# Adenosylmethionine decarboxylase and a two-helix minibinder

Target, adenosylmethionine decarboxylase (archaeal): MKIKKLHGLGNHLMLDGYSEAEIHNTMFIENILMGIVKQVKMNAISKPLVINHTADDNLESGITGVIILAESSITIHTYPNKKWFTLDIYSCNEFDIGSAINFLVDKLKVTKYKKQIIMRGEDI

Starting design, the first lead: HQSERDERIIARFREQMQAQSDYAFELFEEANGGDASPEDVREMRQREFRRFRRALRLVLEYLREQRQ

Predicted starting complex, target first:
């Protein structure tokens, strides 16, 4: 038995982990976002949209990035002072999850991660 | 007045952020063994809301620029 929704289709990858990469660098994060788009074979309608924000607690400071696709969006939040990131790919179309994870693990120099994969709008 | 395309982009983005927030809460609960104090839960929720607002502002600003 499995529990799924049948209303619409979507794939959602959430990947949270530790990174040894230069996750404080905005250009690096822009390149990660563009690279993911190529890896999942999607079409961006926006450039990478990024902001480097300073929080009162410096452990919460980092980069927030988004790229808008025709049928999807991708977000990343980095916490350079924790060597931590969260990344989220939401797509109405199925994409190669394993390929996306392998790309991210390699390019972000991920040392440890957790993931969740959801079929949004899918039902049993 | 926004175009129907912009409204669809925003709606999908809000759905994405809700699922991300739900997952963040699941991980938080798992890390705390389900014993987080109400204050710790509130602080986690506030952090999630702030990063959601940052991401949403990026999207809304982009869509506004495209209309100009």
């Amino acid at each position: 038995m499995k529990i799924k929704k049948l209303h619409g289709l979507g794939n959602h990858l959430m990947l949270d982990g530790y990174s040894e990469a230069e996750i404080h660098n905005t250009m690096f994060i822009e390149n990660i976002l563009m690279g993911i788009v190529k890896q999942v074979k999607m079409n961006a309608i926006s450039k990478p949209l990024v902001i480097n924000h300073t929080a009162d607690d410096n452990l919460e400071s980092g980069i927030t990035g988004v790229i808008i696709l025709a049928e999807s969006s991708i977000t990343i939040h980095t916490y350079p002072n924790k060597k931590w990131f969260t990344l989220d790919i939401y797509s109405c179309n199925e994409f190669d999850i394993g390929s996306a994870i392998n790309f991210l693990v390699d390019k972000l120099k991920v040392t440890k991660y957790k993931k969740q994969i959801i079929m949004r709008g899918e039902d049993i | 007045h926004q175009s129907e395309r912009d409204e669809r982009i925003i709606a999908r983005f809000r759905e994405q952020m809700q699922a991300q927030s739900d997952y963040a809460f699941e991980l938080f609960e798992e890390a705390n063994g389900g014993d987080a104090s109400p204050e710790d839960v509130r602080e986690m929720r506030q952090r999630e809301f702030r990063r959601f607002r940052r991401a949403l502002r990026l999207v809304l600003e982009y869509l506004r620029e495209q209309r100009q």

Every structure, contact and ranking below is a model's prediction; nothing here has been measured in an experiment.

## Y23F/L27F/R47L/R51H

This mutant of the starting design is predicted to bind far worse, so the start remains the current lead. On the binder's first helix, Tyr23 packs on the target's Met14 and Gln116 and hydrogen-bonds to the backbone of Lys115. Phe23 loses that bond but packs more widely, reaching Asp16 and Lys114. Phe27 also spreads, from Asp16 to Gly17, Tyr18 and Trp84. On the second helix, Leu47 still packs on Glu60 but no longer brings a positive charge to it, while His51 gives up Arg51's hydrogen bonds to Tyr79 and Thr86 for one to Thr64. The lost charge opposite Glu60 may contribute, but four edits came together and none can be blamed alone.

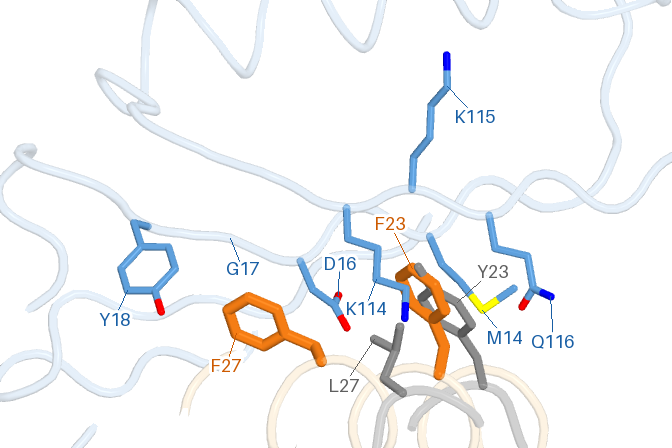
Close-up of Y23F and L27F, with the old side chains gray, the new ones orange and target residues blue, including Met14, Asp16, Lys115 and Gln116. Dashes in these pictures mark polar contacts in a single prediction; the text follows the consensus of the predictions, so the two can differ.

## L27Q

Made on the starting design, this single edit scores about level with the current lead, which is kept. Leu27, on the first helix, packs on the target's Asp16. Gln27 exchanges that packing for a hydrogen bond to Lys114. A polar side chain is probably tolerated because its surroundings here are charged, so one modest contact replaces another.

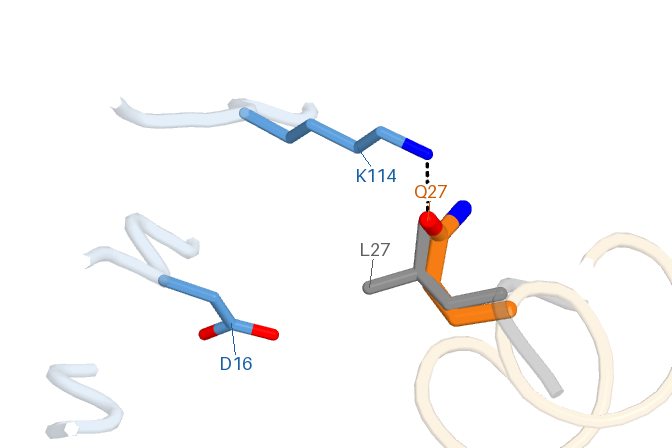
Close-up of L27Q beside target residues Asp16 and Lys114.

## E15W/Q20H/E30W/L58M

With these four edits the starting design ranks far worse, and the current lead does not change. Trp15 replaces Glu15's hydrogen bond to the target's Tyr90 with packing on His12, Tyr90, Ile118 and Arg120. His20 keeps its place against Asp88, adding a hydrogen bond to it and packing on Met14. Trp30 loses Glu30's salt bridge with Lys114 and lies against Trp84, Lys112, Tyr113 and Lys114 instead. On the second helix, Met58 retains all of Leu58's contacts: Leu49, Val50, Ile51 and Thr64. More contact has not meant a better rank; the two large aromatics may suit this polar, charged edge poorly, though the edits are not separated.

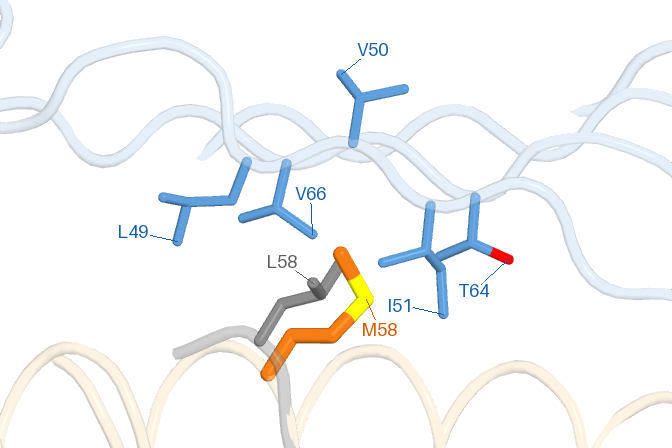
Close-up of L58M among target residues Leu49, Val50, Ile51, Thr64 and Val66.

## E26Q

This edit to the starting design leaves the ranking essentially unchanged, and the current lead stands. Glu26, on the first helix, hydrogen-bonds to the target's Gln116; Gln26 merely sits near it. The neighboring Glu30 also loses its salt bridge with Lys114. Since the score hardly moves, these polar contacts at the end of the helix probably count for little in the prediction.

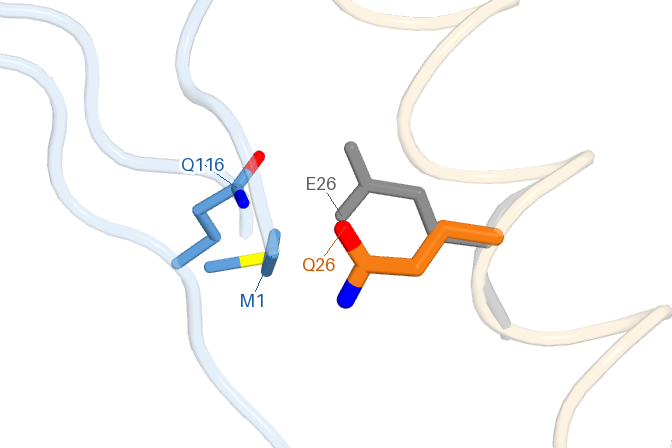
Close-up of E26Q near target residues Met1 and Gln116.

## A19E/Y23F/R51K/Y62W

This mutant is superior to the starting design by the score and becomes the current lead, carrying all four edits forward. Ala19, on the first helix, only comes near the target's His12 and Met14. Glu19 hydrogen-bonds to His12, packs on Ile118 and forms a salt bridge with Arg120. Phe23 again trades the bond to Lys115's backbone for broader packing across Met14, Asp16, Lys114, Lys115 and Gln116. On the second helix, Lys51 keeps the packing on His77 and the hydrogen bond to Thr86, but not the one to Tyr79. Trp62 loses Tyr62's bond to the backbone of Ile45, yet packs on Ile45 as well as Ser46, Leu49 and Ile68. A new negative charge facing Arg120 is a plausible part of the gain, but the edits are untested singly.

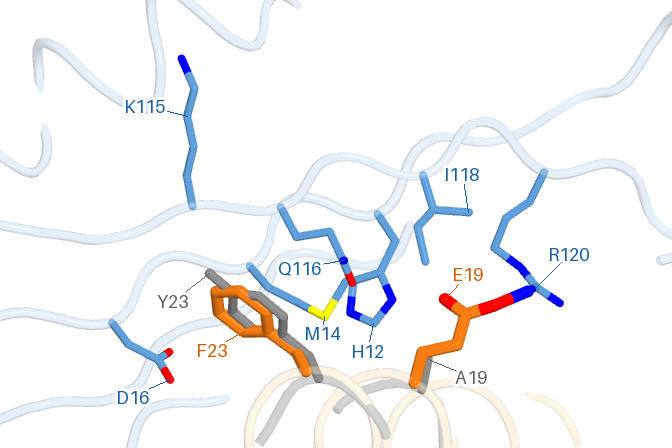
Close-up of Y23F and A19E with target residues including His12, Met14, Ile118 and Arg120.

## R12M

Applied to the new lead, this edit ranks about the same, and the lead is retained. Arg12, on the first helix, hydrogen-bonds to the backbone of the target's Ala70 and packs on Glu71 and Tyr90. Met12 drops the hydrogen bond but still packs on both residues, and on Ser72 too. Its flexible, greasy chain probably makes up in packing what it loses in polar contact.

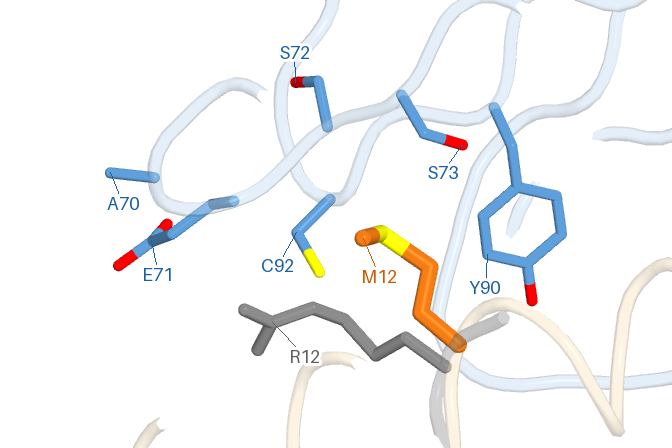
Close-up of R12M with target residues Ala70, Glu71, Ser72, Ser73, Tyr90 and Cys92.

## Q16E/E19R/L27A/K51L

This mutant scores far below the current lead, which is unchanged. In the lead, Gln16 hydrogen-bonds to the target's Ser73, including its backbone, and to Asp88; Glu19 bridges to Arg120; Leu27 packs on Asp16 and Lys114; and Lys51 packs on His77 and bonds to Thr86. The model settles on no reliable placement for the mutant, so its new contacts cannot be read. By charge alone, Glu16 near Asp88 and Arg19 near Arg120 would each be expected to repel, a likely but unisolated cause.

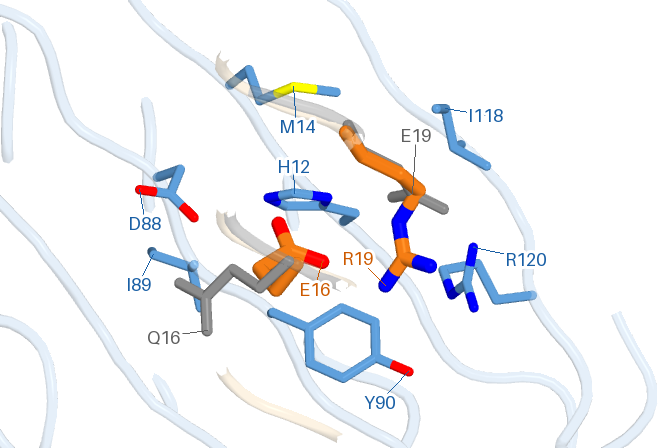
Close-up of Q16E and E19R, the mutant laid onto the earlier design's pose, near target residues including His12, Asp88, Tyr90 and Arg120.

## R5E/I9S/F13M/R54Y

Predicted binding is far worse for this mutant than for the current lead, which stays in place. Arg5 lies only near the target's Ile45, but the other three positions make firm contacts: Ile9 packs on Ile68, Phe13 on Val66 and Thr75, and Arg54 hydrogen-bonds to and packs on His53 and Thr64. Again the mutant has no trustworthy pose. Ser9 is small and polar where Ile68 offers a greasy surface, which may hurt, but the four edits cannot be told apart.

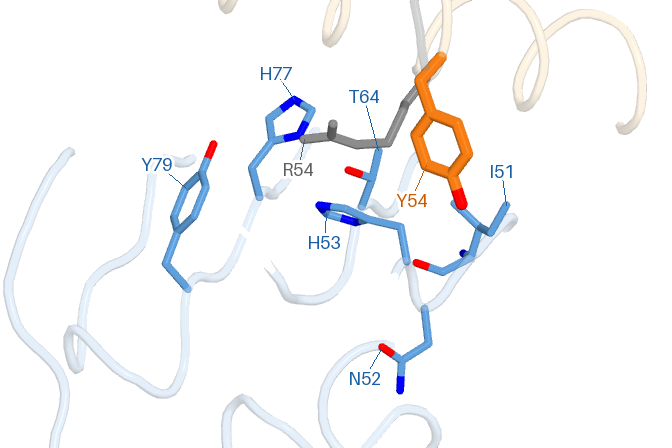
Close-up of R54Y, the mutant laid onto the earlier design's pose, near target residues including His53, Thr64, His77 and Tyr79.

## Q20H/K51T/R54S/L58S

Against the current lead, this mutant is far inferior by the score and is not carried forward. Gln20 sits loosely near the target's His12, Met14, Thr86 and Asp88. The other three positions, all on the second helix, hold more: Lys51 on His77 and Thr86, Arg54 on His53 and Thr64, and Leu58 on Leu49, Val50, Ile51 and Thr64. No dependable pose emerges for the mutant. Three longer side chains shrink to short polar ones, so lost packing is a reasonable suspect, with no single edit identified.

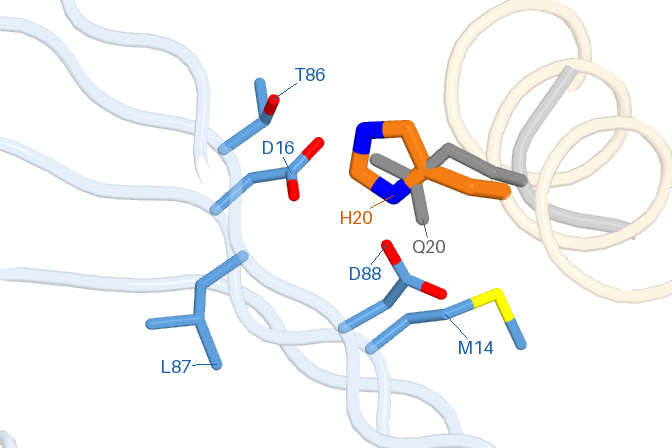
Close-up of Q20H, the mutant laid onto the earlier design's pose, near target residues Met14, Asp16, Thr86, Leu87 and Asp88.

## R47I

One edit is enough here to make the current lead rank far worse, so the lead stays. Arg47, on the second helix, packs on the target's Glu60 and forms a salt bridge with it. Ile47 still packs on Glu60, and on Leu59, but cannot pair with the acid's charge. That loss is the likeliest reason, although some of the contacts of Phe13 and Gln16 with the target also shift.

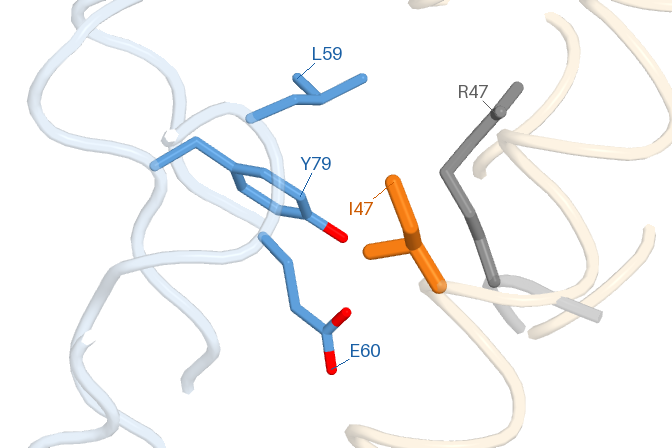
Close-up of R47I beside target residues Leu59, Glu60 and Tyr79.

## Q16M/E19T/E26Q/R54L

This mutant ranks worse than the current lead, which is kept. Met16 packs on the target's His12, Ser73, Thr75, Asp88 and Tyr90 but forfeits Gln16's hydrogen bonds to Ser73 and Asp88. Thr19 packs on His12 and Met14, losing Glu19's salt bridge with Arg120. Gln26 no longer bonds to Gln116, and Leu54 packs on His53 and Thr64 without Arg54's hydrogen bonds. All four edits remove polar or charged contacts, and the sum of those losses may explain the drop.

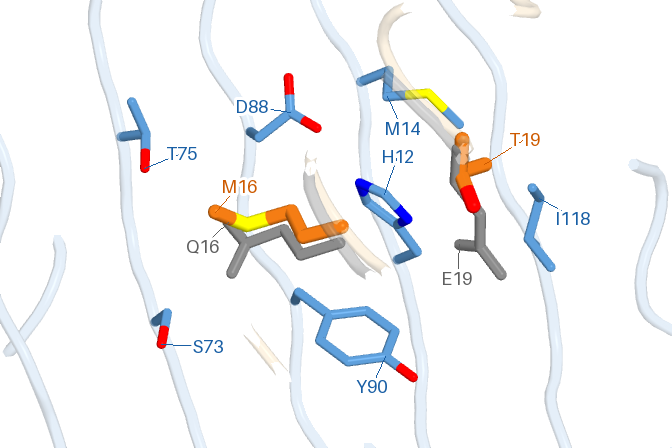
Close-up of Q16M and E19T with target residues including His12, Ser73, Asp88, Tyr90 and Ile118.

## E15D

By the score, this mutant is on a par with the current lead, which does not change. Glu15, on the first helix, forms a salt bridge with the target's Arg120. Asp15 has the same charge on a shorter side chain; it loses the bridge and only comes near Tyr90. The prediction therefore seems not to lean heavily on that one bridge.

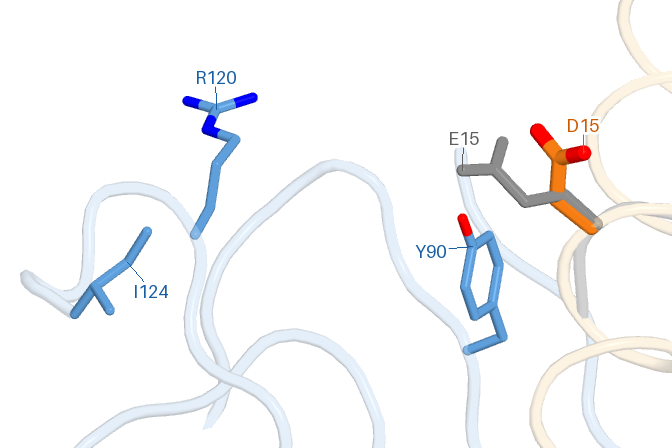
Close-up of E15D near target residues Tyr90, Arg120 and Ile124.

## L58F

This single edit is predicted to bind far worse, and the current lead holds. Leu58, on the second helix, packs on the target's Leu49, Val50, Ile51 and Thr64. For Phe58 the model offers no pose firm enough to read. Both side chains are greasy, so size and shape are the likelier problem: the bulkier ring may not fit where leucine does.

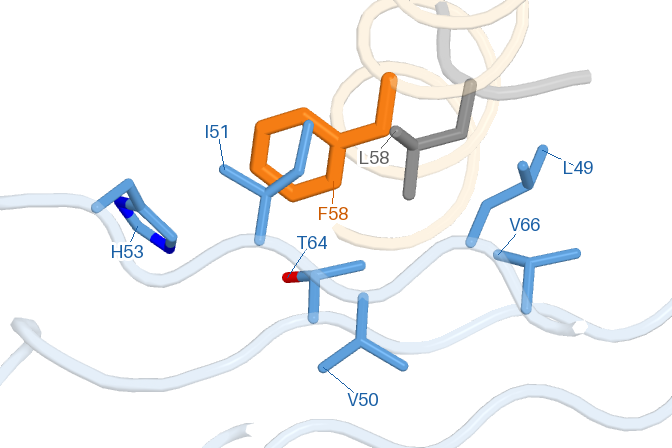
Close-up of L58F among target residues Leu49, Val50, Ile51, His53, Thr64 and Val66.

## F52L

This mutant scores above the current lead and replaces it, so Leu52 is carried forward. Neither Phe52 nor Leu52, on the second helix, has a steady contact with the target. Elsewhere, Phe13 adds packing on Ser73, Glu15 on Tyr90 and Leu58 on Val66, while Met17 loses Thr75 and Lys51 its hydrogen bond to Thr86. These shifts are small and mixed, and the contacts do not explain the gain.

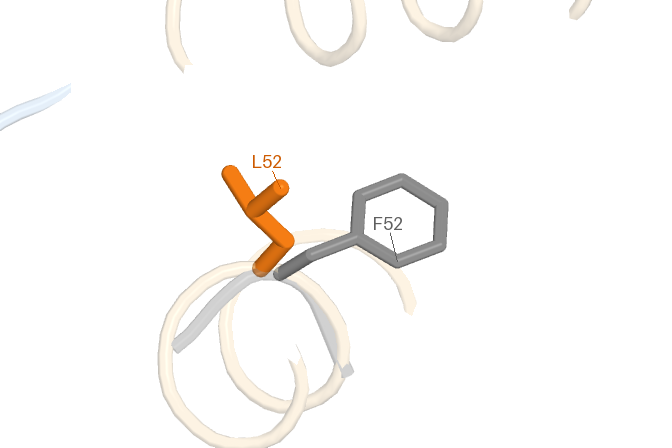
Close-up of F52L, where no target residue is close enough to be drawn.

## R5Q/R12M/E15A/A55E

Measured against the new lead, this mutant ranks worse, leaving the lead as it was. Gln5 has no steady contact. Met12 packs on the target's Ser72, Ser73 and Tyr90 but loses Arg12's hydrogen bonds to the backbone of Leu69, Ala70 and Ser72. Ala15 gives up Glu15's hydrogen bond to Tyr90 and salt bridge with Arg120. Glu55, on the second helix, gains packing on Thr75 and a hydrogen bond to His77. Gln16 also loses its bonds to Ser73's backbone and Asp88. The new contacts may not repay the polar ones lost, but the edits are not separated.

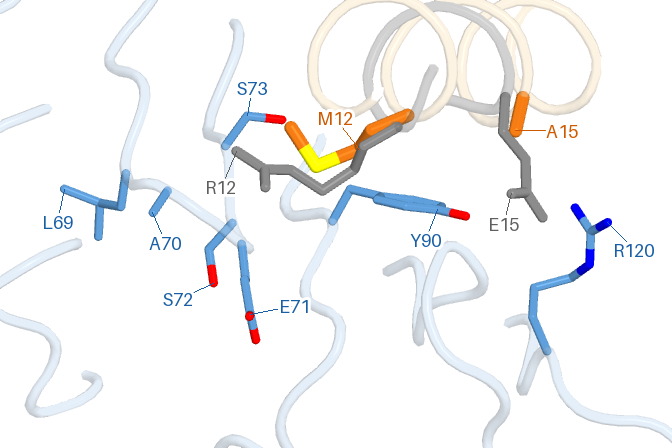
Close-up of R12M and E15A with target residues including Ala70, Ser72, Tyr90 and Arg120.

## Q16M

Alone on the current lead, this edit gives a worse predicted rank, so glutamine stays. Gln16 packs on the target's His12, Ser73, Asp88 and Tyr90, with hydrogen bonds to Ser73's backbone and to Asp88. Met16 keeps the packing and adds Thr75, but cannot hydrogen-bond in the same way. Here, extra greasy contact apparently does not pay for the lost polar ones.

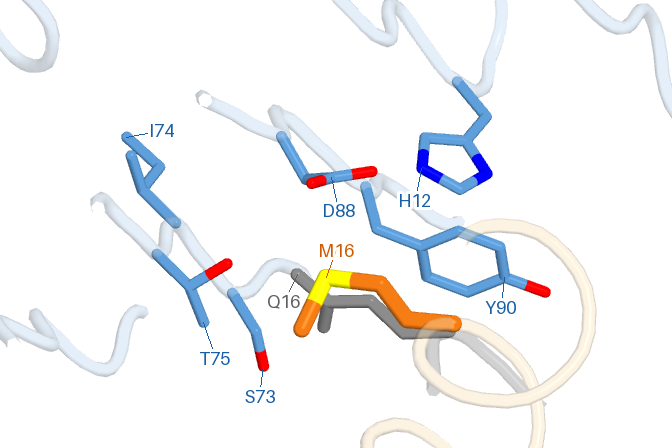
Close-up of Q16M with target residues His12, Ser73, Ile74, Thr75, Asp88 and Tyr90.

## F13L/E15I/K51R/A55T

This mutant is far inferior to the current lead by the score, and the lead is unchanged. Phe13, on the first helix, packs on the target's Val66, Ser73 and Thr75; Leu13 has only loose contact with Ile68, Ser73 and Thr75. Ile15 packs on Tyr90 but loses Glu15's hydrogen bond to it and the salt bridge with Arg120. Arg51 packs on His77 just as Lys51 does, and Thr55 keeps alanine's loose contacts. The weakened packing of the smaller Leu13 and the lost charge at 15 are the likelier causes, though neither is isolated.

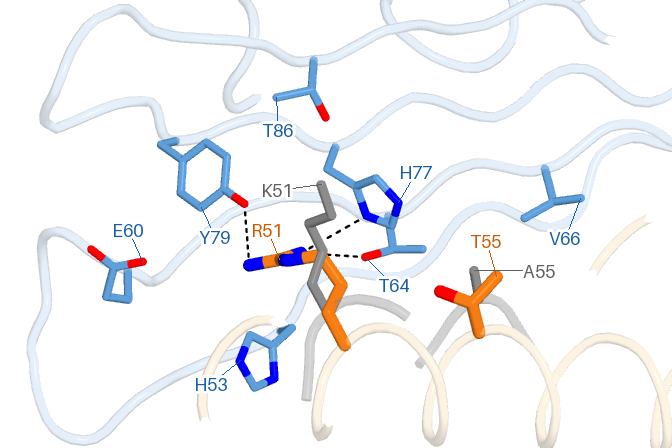
Close-up of K51R and A55T with target residues including Glu60, Val66, His77, Tyr79 and Thr86.

## The best design

The overall best is the lead carrying A19E/Y23F/R51K/F52L/Y62W, which ranks better than the starting design.

Final design: HQSERDERIIARFREQMQEQSDFAFELFEEANGGDASPEDVREMRQREFRKLRRALRLVLEWLREQRQ

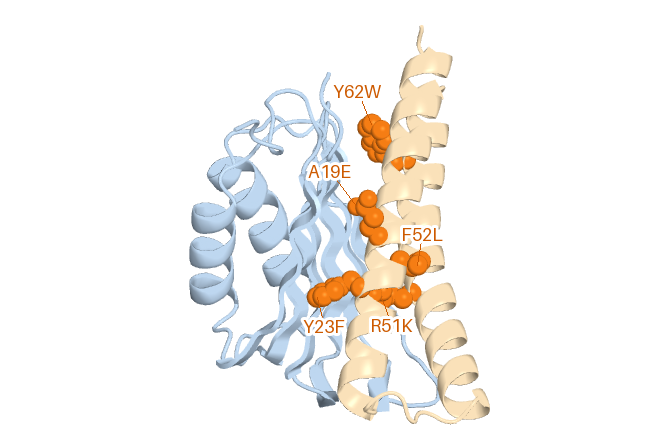
The whole final complex, target pale blue and binder pale orange, with the side chains that differ from the start as orange spheres.

## What this target wants from a binder

The predictions favor a greasy center with well-placed polar and charged contacts around it. On the second helix, position 58 wants leucine against Leu49, Val50, Ile51 and Thr64: phenylalanine alone is far worse, and serine and methionine appear only in losing combinations. Position 47 wants arginine facing Glu60; isoleucine alone is far worse, and leucine fails in company. Arg54, beside His53 and Thr64, is best left alone, since every mutant that changes it loses, though always with other edits.

On the first helix, position 16 wants a neutral side chain that can hydrogen-bond to Ser73 and Asp88; methionine alone is worse. Phe13 and Ile9 supply greasy packing, and their replacements appear only in losing groups. Glutamate at 19, near His12 and Arg120, and tryptophan at 62, over Ile45 and Leu49, belong to a winning set, but neither is proven alone. Phenylalanine at 23 occurs in both a winning and a losing set, so its own value is open.

Some positions are forgiving: R12M, E15D, E26Q and L27Q each change little alone. Leucine at 52 helps without touching the target, a reminder that contacts do not tell the whole story. The predictions advise against removing the positive charge opposite Glu60, putting a bulky ring at 58, or trading the hydrogen bonds at 16 for grease, and they show that adding contacts does not by itself improve a design.